Scientist: The target is the bacterial small ribosomal subunit protein uS8: MVMTDPIADFLTRVRNANTVYHDKVEAPASNVKKAIAEILKQEGYIKDYESVEDGKQGIIRLYLKYGANKQRVITGLKRISKPGLRVYAKKDQIPRVLGGLGIAIVSTSKGIMTDKQARQSGLGGEVICYVW

The starting binder is an antibody Fv: VH: EVQLVQSGAEVKKPGESLKISCKGSGYTLIDLAIGWVRQMPGKGLEWMGIIDIELSLTRYSPSFQGQVTISADKSITTAYLQWSSLKASDTAMYYCARVDNSDTPWFMYWGQGTLVTVSS VL: DIVMTQTPLSSPVTLGQPASISCRSSQSLLDSDGDQNLSWLQQRPGQPPRLLIYKASNRFSGVPDRFSGSGAGTDFTLKISRVEAEDVGVYYCMQSTRGQFTFGGGTKVEIK

Backbone model:
């Protein structure tokens, strides 16, 4: 039986679309994916995102962002905590990514947030992914 | 105290490969991010890219994407800058610099520089 | 992409007199935390660069208080209140907004 990880699927779709310079990428919607997309928008990794009704769970659509000279704004995404192998960090062990150029997305008792936000709030949590 | 020690000067011909190094000391490996900066003769500073040695993650400046390879050896706290085929226009001083993994400034410590000369 | 423009290109100065270096960015360097992501570096002749000022106005450890930084948004200034012989060199501004580092073209300070 293949272990199902909807967040890994989402991040892979974004990574693949980013690699080939697509303008947008879609995935089945979920609250966690929407929270991740909101962080990606606020941190400047994507232009925007939207929810699209499809009569089922819905679709989340991300509008990808590229700089001059075809530079990818997202250099990479890496799934960290997975079903079957969860990864947690205490408030004083929240990782920095590229010395702070990148982000870690952390699920805390107060919601899904960046590594910086978690440290500022004194919260630890599950390390969902790195984005850089 | 933090120190970055770079490998020695290099004299190369066009088409040759090269790998130069930047070794850090006085700091824990898990917080070490190293950037590379080029300074062409008589010119200003140009950011080339950065590596997080602990996580083995890299980010390149657009001008240098595909032109160089940045890598690291975590076990010896060393970052590398590598060319597969040097050009005369690669003649420059190359600096490494690091970021302390706190709310401190970028490029707070610099290596001594490695002069790379590429000529026929 | 953020463009950093420094003026003047060269600043000859009499010992003991002030120097002022300007840096302009093509976009605001203010981040969501309220920090101005602008640094100043000094490169003395034959030496690697060293950090002087970060977040527009904070002096880095060991930097003399004759160096001061100011500015916000797109316009920034480095001042040297009384230029000394060891201040000769090239000064660079650097922006560090999300995901990018860009240096200004440099300003050469020299004793006339």
């Amino acid at each position: 039986m293949v272990m199902t990880d909807p967040i890994a699927d989402f991040l892979t779709r974004v990574r693949n679309a980013n690699t080939v310079y697509h303008d947008k990428v879609e995935a089945p919607a979920s609250n966690v994916k929407k929270a991740i997309a909101e962080i990606l928008k606020q941190e400047g990794y994507i232009k925007d995102y939207e929810s699209v009704e499809d009569g089922k769970q819905g679709i989340i659509r991300l509008y990808l962002k590229y700089g001059a000279n075809k530079q990818r704004v997202i250099t990479g995404l890496k799934r960290i905590s997975k079903p079957g192998l969860r990864v947690y960090a205490k408030k004083d062990q929240i990782p920095r990514v590229l010395g702070g150029l990148g982000i870690a997305i952390v699920s805390t008792s107060k919601g899904i947030m960046t590594d910086k936000q978690a440290r500022q709030s004194g919260l630890g949590g599950e390390v969902i992914c790195y984005v850089w | 105290e933090v120190q970055l020690v770079q490998s020695g000067a290099e004299v190369k011909k066009p088409g040759e490969s090269l790998k130069i190094s930047c070794k850090g000391s006085g700091y824990t490996l898990i917080d070490l991010a190293i950037g590379w900066v080029r300074q062409m003769p008589g010119k200003g500073l140009e950011w080339m890219g950065i590596i997080d040695i602990e996580l083995s993650l890299t980010r390149y400046s657009p001008s240098f994407q595909g032109q160089v390879t940045i890598s690291a050896d975590k076990s010896i706290t060393t970052a590398y800058l590598q060319w597969s085929s040097l050009k005369a226009s690669d003649t420059a001083m190359y600096y490494c610099a690091r970021v302390d993994n706190s709310d401190t400034p970028w490029f707070m410590y610099w290596g001594q520089g490695t002069l790379v000369t590429v000529s026929s | 992409d953020i463009v950093m423009t420094q003026t003047p290109l060269s600043s000859p100065v009499t010992l003991g007199q002030p120097a002022s270096i300007s840096c302009r960015s093509s976009q605001s360097l203010l981040d969501s935390d309220g920090d101005q992501n602008l640094s100043w570096l000094q490169q003395r002749p034959g030496q690697p660069p060293r950090l002087l000022i970060y977040k527009a106005s904070n002096r880095f450890s060991g930097v003399p208080d004759r160096f001061s930084g100011s500015g916000a948004g797109t316009d920034f200034t480095l001042k040297i209140s009384r230029v000394e012989a060891e201040d000769v060199g090239v000064y660079y501004c650097m922006q560090s907004t999300r995901g990018q580092f860009t240096f200004g073209g440099g300003t050469k300070v020299e004793i006339k």

Where do they meet?

Colleague: The structures and outcomes here are all computed, and none has been checked by experiment. HC and LC mark the antibody's heavy and light chains, each numbered sequentially.

The site centers on the target loop from Pro95 to Gly102. Target Leu98 lies against HC Ala33, Ile50, Asp52 and Leu57, while target Leu101 meets HC Ile50, HC Trp106 and LC Phe101. Around them, target Arg96, Lys116 and Glu43 form salt bridges with the antibody. Each variant is compared with the reference, the best design so far.

Scientist: What does serine in place of HC Asn101 do?

Colleague: Predicted binding is unchanged. This CDR-H3 asparagine rests against target Arg96 and hydrogen-bonds to it through its own backbone. The smaller serine loses the packing but keeps the bond.

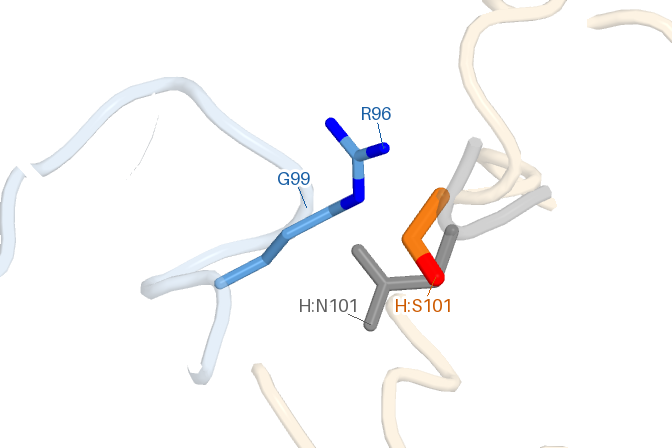
Serine (orange) in place of HC Asn101 (gray), with target Arg96 and Gly99 (blue). Here and below, any dashes link polar atoms that lie close in one sampled model; the description keeps to bonds found in a majority of the models.

Scientist: And tryptophan in place of HC Leu55?

Colleague: The calculation strongly disfavors it. This CDR-H2 leucine makes hydrophobic contact with target Val97 and Tyr130. The variant has no reliable bound structure, so it is only an inference that the indole is too bulky.

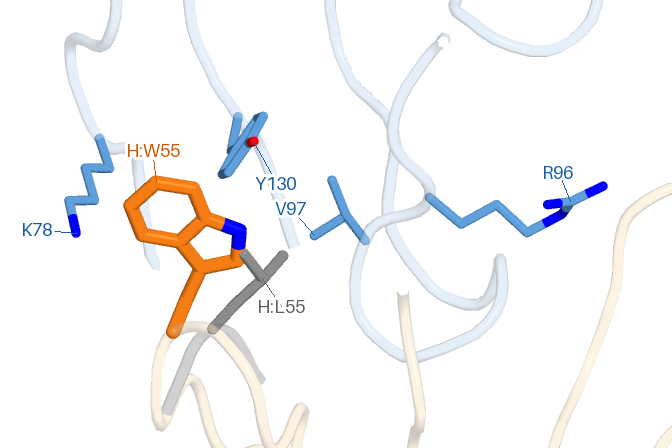
Tryptophan in place of HC Leu55, with target Val97 and Tyr130.

Scientist: What about asparagine in place of LC Arg98?

Colleague: That is predicted to be neutral. From CDR-L3, arginine lies against target Glu43, pairs with its charge and hydrogen-bonds to its backbone. Asparagine makes no lasting contact, while HC Arg59 gains packing against target Leu98. Either that compensates or the salt bridge contributes little.

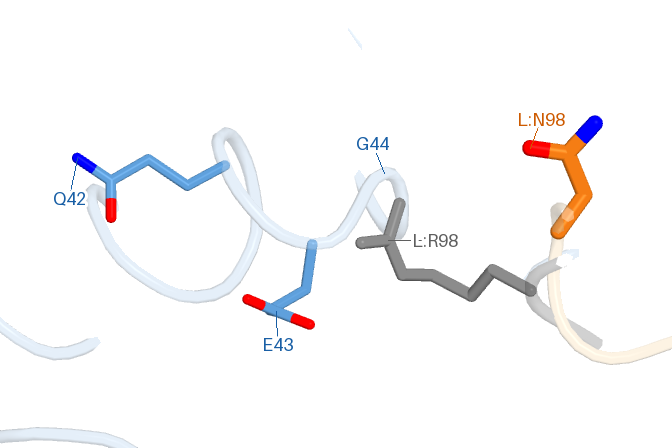
Asparagine in place of LC Arg98, with target Gln42, Glu43 and Gly44.

Scientist: How does glutamate in place of HC Asp52 fare?

Colleague: This variant is predicted to bind far worse. The CDR-H2 aspartate touches target Leu98 and hydrogen-bonds to its backbone. Glutamate keeps the charge, yet the complex cannot be modelled with confidence, suggesting that the side chain's reach matters.

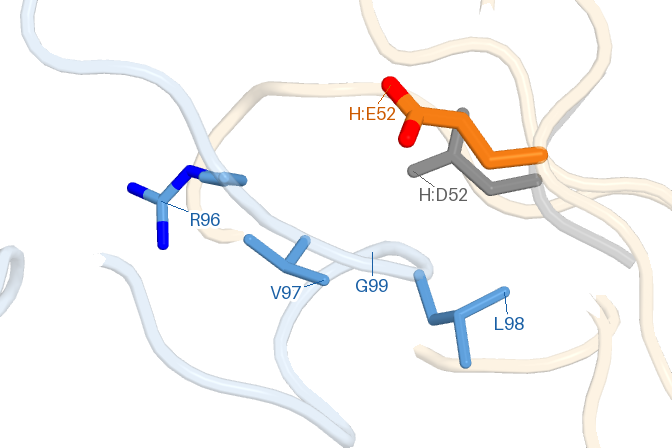
Glutamate in place of HC Asp52, with target Arg96 through Gly99.

Scientist: And glutamate in place of HC Asn101?

Colleague: The calculation neither favors nor disfavors it. The contacts with target Arg96 give way to a backbone hydrogen bond with target Gly99, packing against Gly100 and a salt bridge with Lys116. LC Asp33 stops packing against that lysine, and the gains and losses apparently cancel.

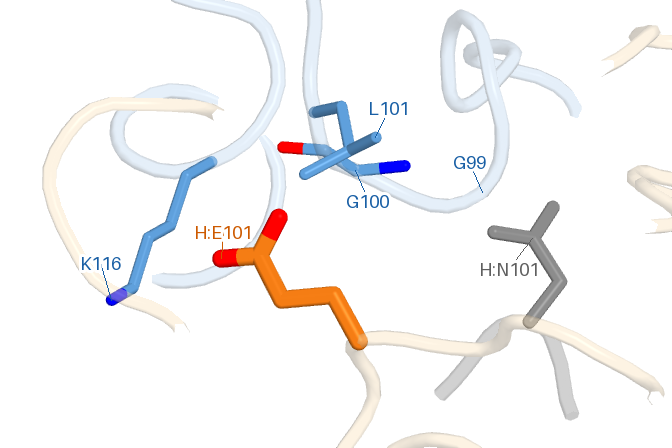
Glutamate in place of HC Asn101, with the old binder overlaid on the new pose, beside target Gly99, Gly100 and Lys116.

Scientist: What happens with tryptophan in place of LC Asp33?

Colleague: Predicted binding stays about the same. This CDR-L1 position loses its salt bridge with target Lys116, but the ring spreads across target Lys116, Gln117 and Gln120. Broader packing may make up for the charge pair.

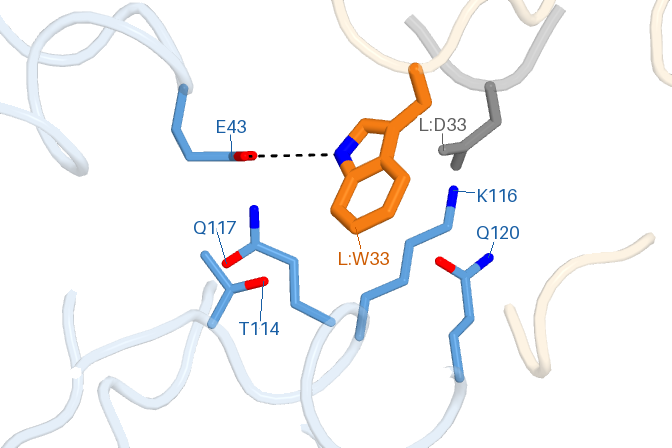
Tryptophan in place of LC Asp33, with target Lys116, Gln117 and Gln120.

Scientist: Glycine in place of HC Ser102?

Colleague: The swap is predicted to be neutral. Either residue only grazes target Arg96 from CDR-H3, so there seems little to lose in this setting.

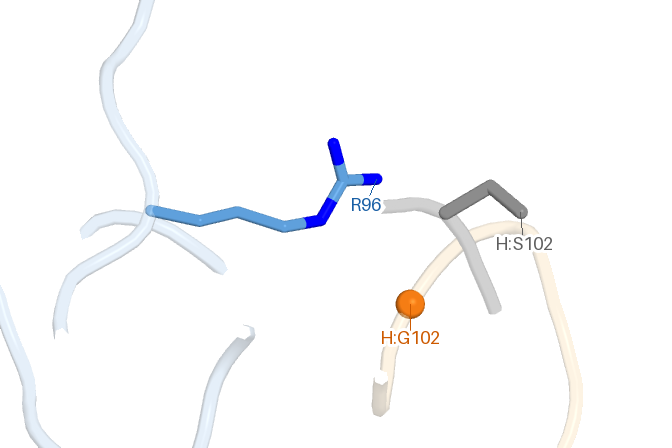
Glycine in place of HC Ser102, with target Arg96.

Scientist: What about threonine in place of HC Asp52?

Colleague: Predicted binding is sharply reduced, and no dependable structure emerges. Threonine is branched and uncharged, and probably cannot reproduce aspartate's bond to the target Leu98 backbone. Taken with the glutamate result, this suggests a need for a precisely placed carboxylate.

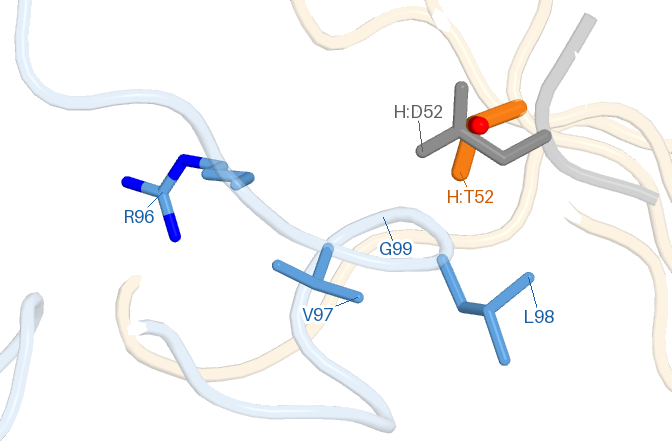
Threonine in place of HC Asp52, with target Arg96 through Gly99.

Scientist: And arginine in place of HC Pro105?

Colleague: The calculation favors it, and this variant becomes the reference. Neither residue keeps contact with the target. Elsewhere, HC Asn101 gains packing against target Gly100, while HC Trp106 loses its packing against target Gly99, as does LC Asp33 against target Lys116. Removing proline's constraint may let CDR-H3 settle differently, but the contacts don't explain the gain.

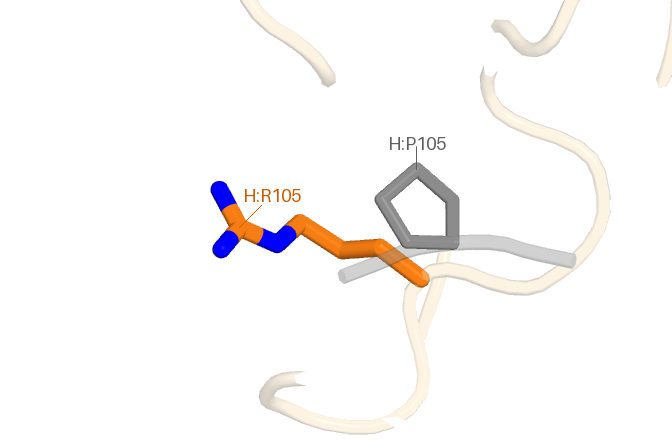
Arginine in place of HC Pro105, with no target residue near enough to show.

Scientist: How does isoleucine in place of HC Leu57 fare?

Colleague: Predicted binding is essentially unchanged, so leucine stays. Both isomers lie against target Leu98 and Trp132, suggesting that this CDR-H2 position tolerates different branching in a hydrophobic side chain of the same size. A salt bridge also appears between HC Asp31 and target Arg96, without net benefit.

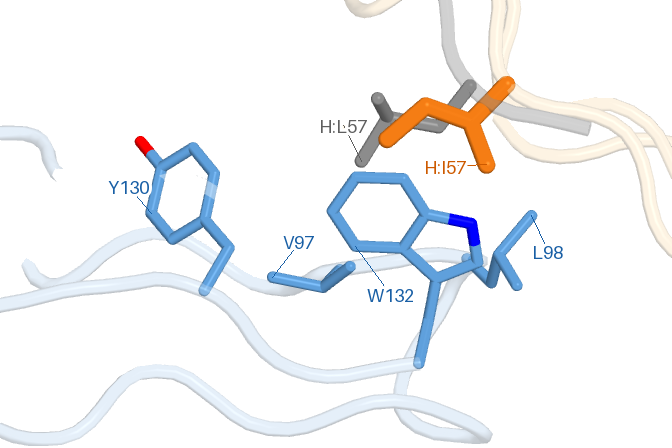
Isoleucine in place of HC Leu57, with target Leu98 and Trp132.

Scientist: And leucine in place of HC Ala33?

Colleague: That is predicted to be highly deleterious. The methyl of this CDR-H1 alanine already touches target Leu98. With leucine, the antibody's placement becomes uncertain, plausibly because three more carbons crowd the center of the interface.

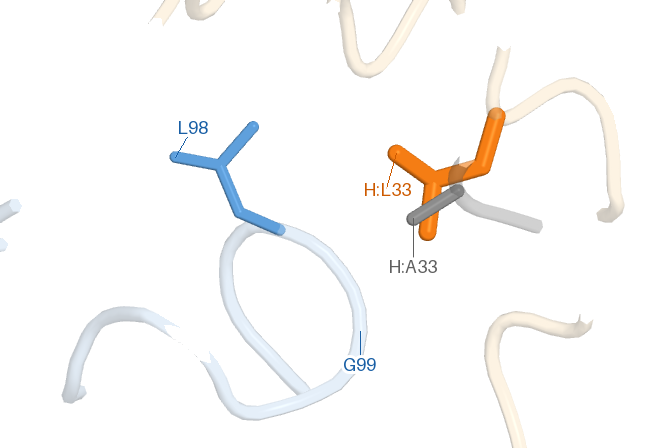
Leucine in place of HC Ala33, with target Leu98 and Gly99.

Scientist: With HC Arg105 present, what does serine in place of HC Asn101 do?

Colleague: Now it is predicted to be beneficial, and it joins the reference. In this background, asparagine touches target Gly100 and bonds backbone to backbone with target Gly99. Serine gives up the packing, keeps that bond, and adds hydrogen bonds to target Arg96 and the Gly99 backbone. The same swap is neutral alongside HC Pro105, so its value depends on context, perhaps on how the loop presents the hydroxyl.

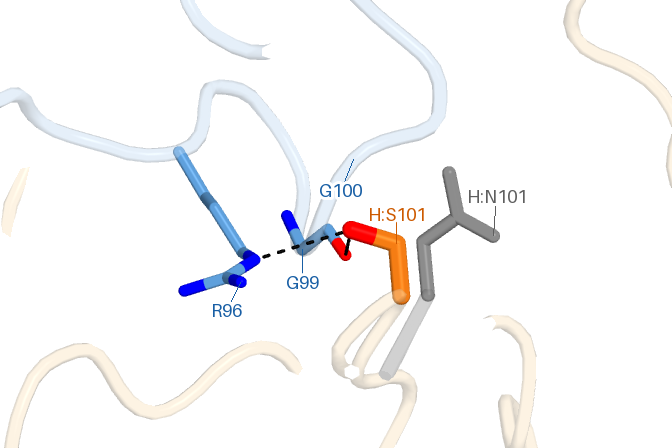
Serine in place of HC Asn101, with target Arg96, Gly99 and Gly100.

Scientist: What about threonine in place of HC Ser101?

Colleague: This variant is predicted to bind worse. Serine's three hydrogen bonds give way to packing against target Arg96 and one bond to it from threonine's backbone. HC Ser102 also loses a bond to that arginine. HC Trp106 and LC Asp33 regain their packing, and LC Asp35 pairs with target Lys116, but that apparently falls short. The extra methyl may push the hydroxyl out of position.

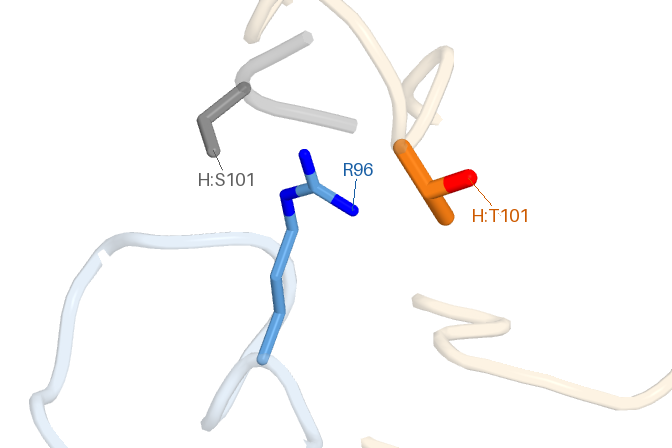
Threonine in place of HC Ser101, with the old binder overlaid on the new pose, beside target Arg96.

Scientist: Arginine in place of HC Ala33?

Colleague: It is heavily disfavored by the calculation, which yields no trustworthy complex. Where alanine meets target Leu98, a long, charged chain probably cannot fit. Since hydrophobic leucine also fares badly, size is the likely shared problem.

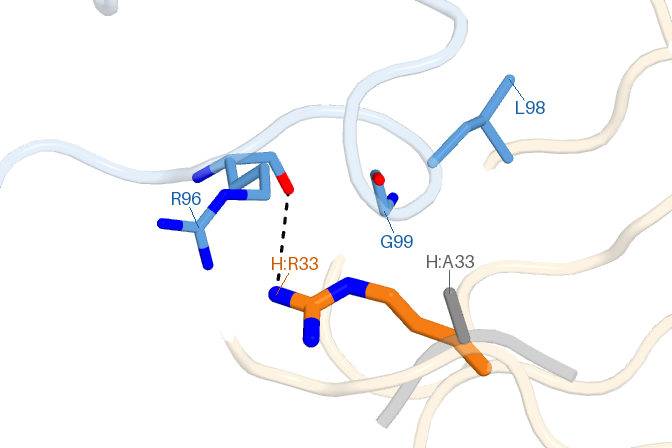
Arginine in place of HC Ala33, with target Arg96, Leu98 and Gly99.

Scientist: And histidine in place of LC Gly99?

Colleague: Predicted binding is improved, and the swap is kept. This CDR-L3 glycine only brushes target Leu101. Histidine nestles against target Glu43, Tyr45 and Leu101, hydrogen-bonding to the Glu43 and Tyr45 side chains and the Glu43 and Leu101 backbones. HC Arg59 also gains a bond to the target Val73 backbone. A ring that both packs and hydrogen-bonds seems well suited to this mixed polar and hydrophobic patch.

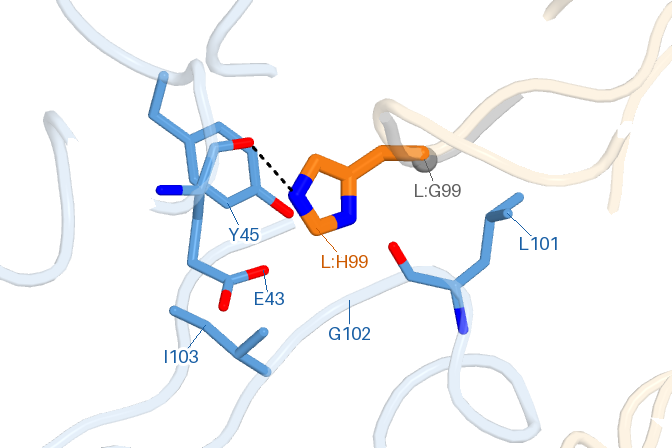
Histidine in place of LC Gly99, with target Glu43, Tyr45 and Leu101.

Scientist: Which design is best overall?

Colleague: The one combining HC Ser101, HC Arg105 and LC His99, which has a confidently modelled interface and is predicted to bind far better than the start: VH: EVQLVQSGAEVKKPGESLKISCKGSGYTLIDLAIGWVRQMPGKGLEWMGIIDIELSLTRYSPSFQGQVTISADKSITTAYLQWSSLKASDTAMYYCARVDSSDTRWFMYWGQGTLVTVSS VL: DIVMTQTPLSSPVTLGQPASISCRSSQSLLDSDGDQNLSWLQQRPGQPPRLLIYKASNRFSGVPDRFSGSGAGTDFTLKISRVEAEDVGVYYCMQSTRHQFTFGGGTKVEIK

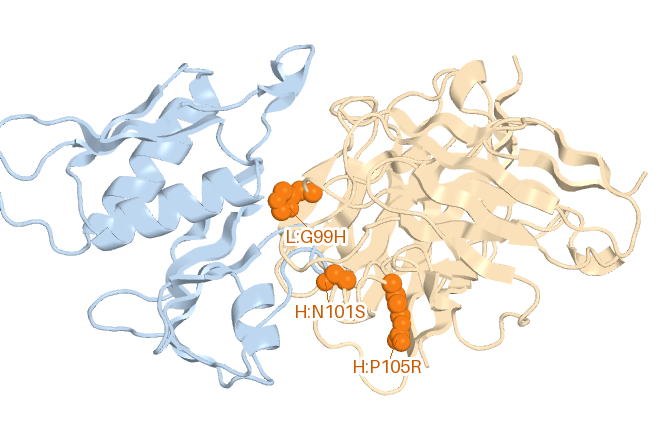
The final complex, with the target pale blue, the antibody pale orange and the changed side chains as orange spheres.

Scientist: So what does this target want from a binder?

Colleague: The predictions favor a close hydrophobic fit around target Leu98 and Leu101, supplied by HC Ala33, Ile50, Leu57 and Trp106 and LC Phe101. They favor aspartate at HC 52 for the target Leu98 backbone, serine at HC 101 for target Arg96 and Gly99 when HC Arg105 is present, and histidine at LC 99 for target Glu43 and Tyr45. The salt bridges from LC Asp33 and LC Arg98 each appear replaceable in the starting design. The predictions argue against added bulk at HC 33 or 55, glutamate or threonine at HC 52, and threonine at HC 101.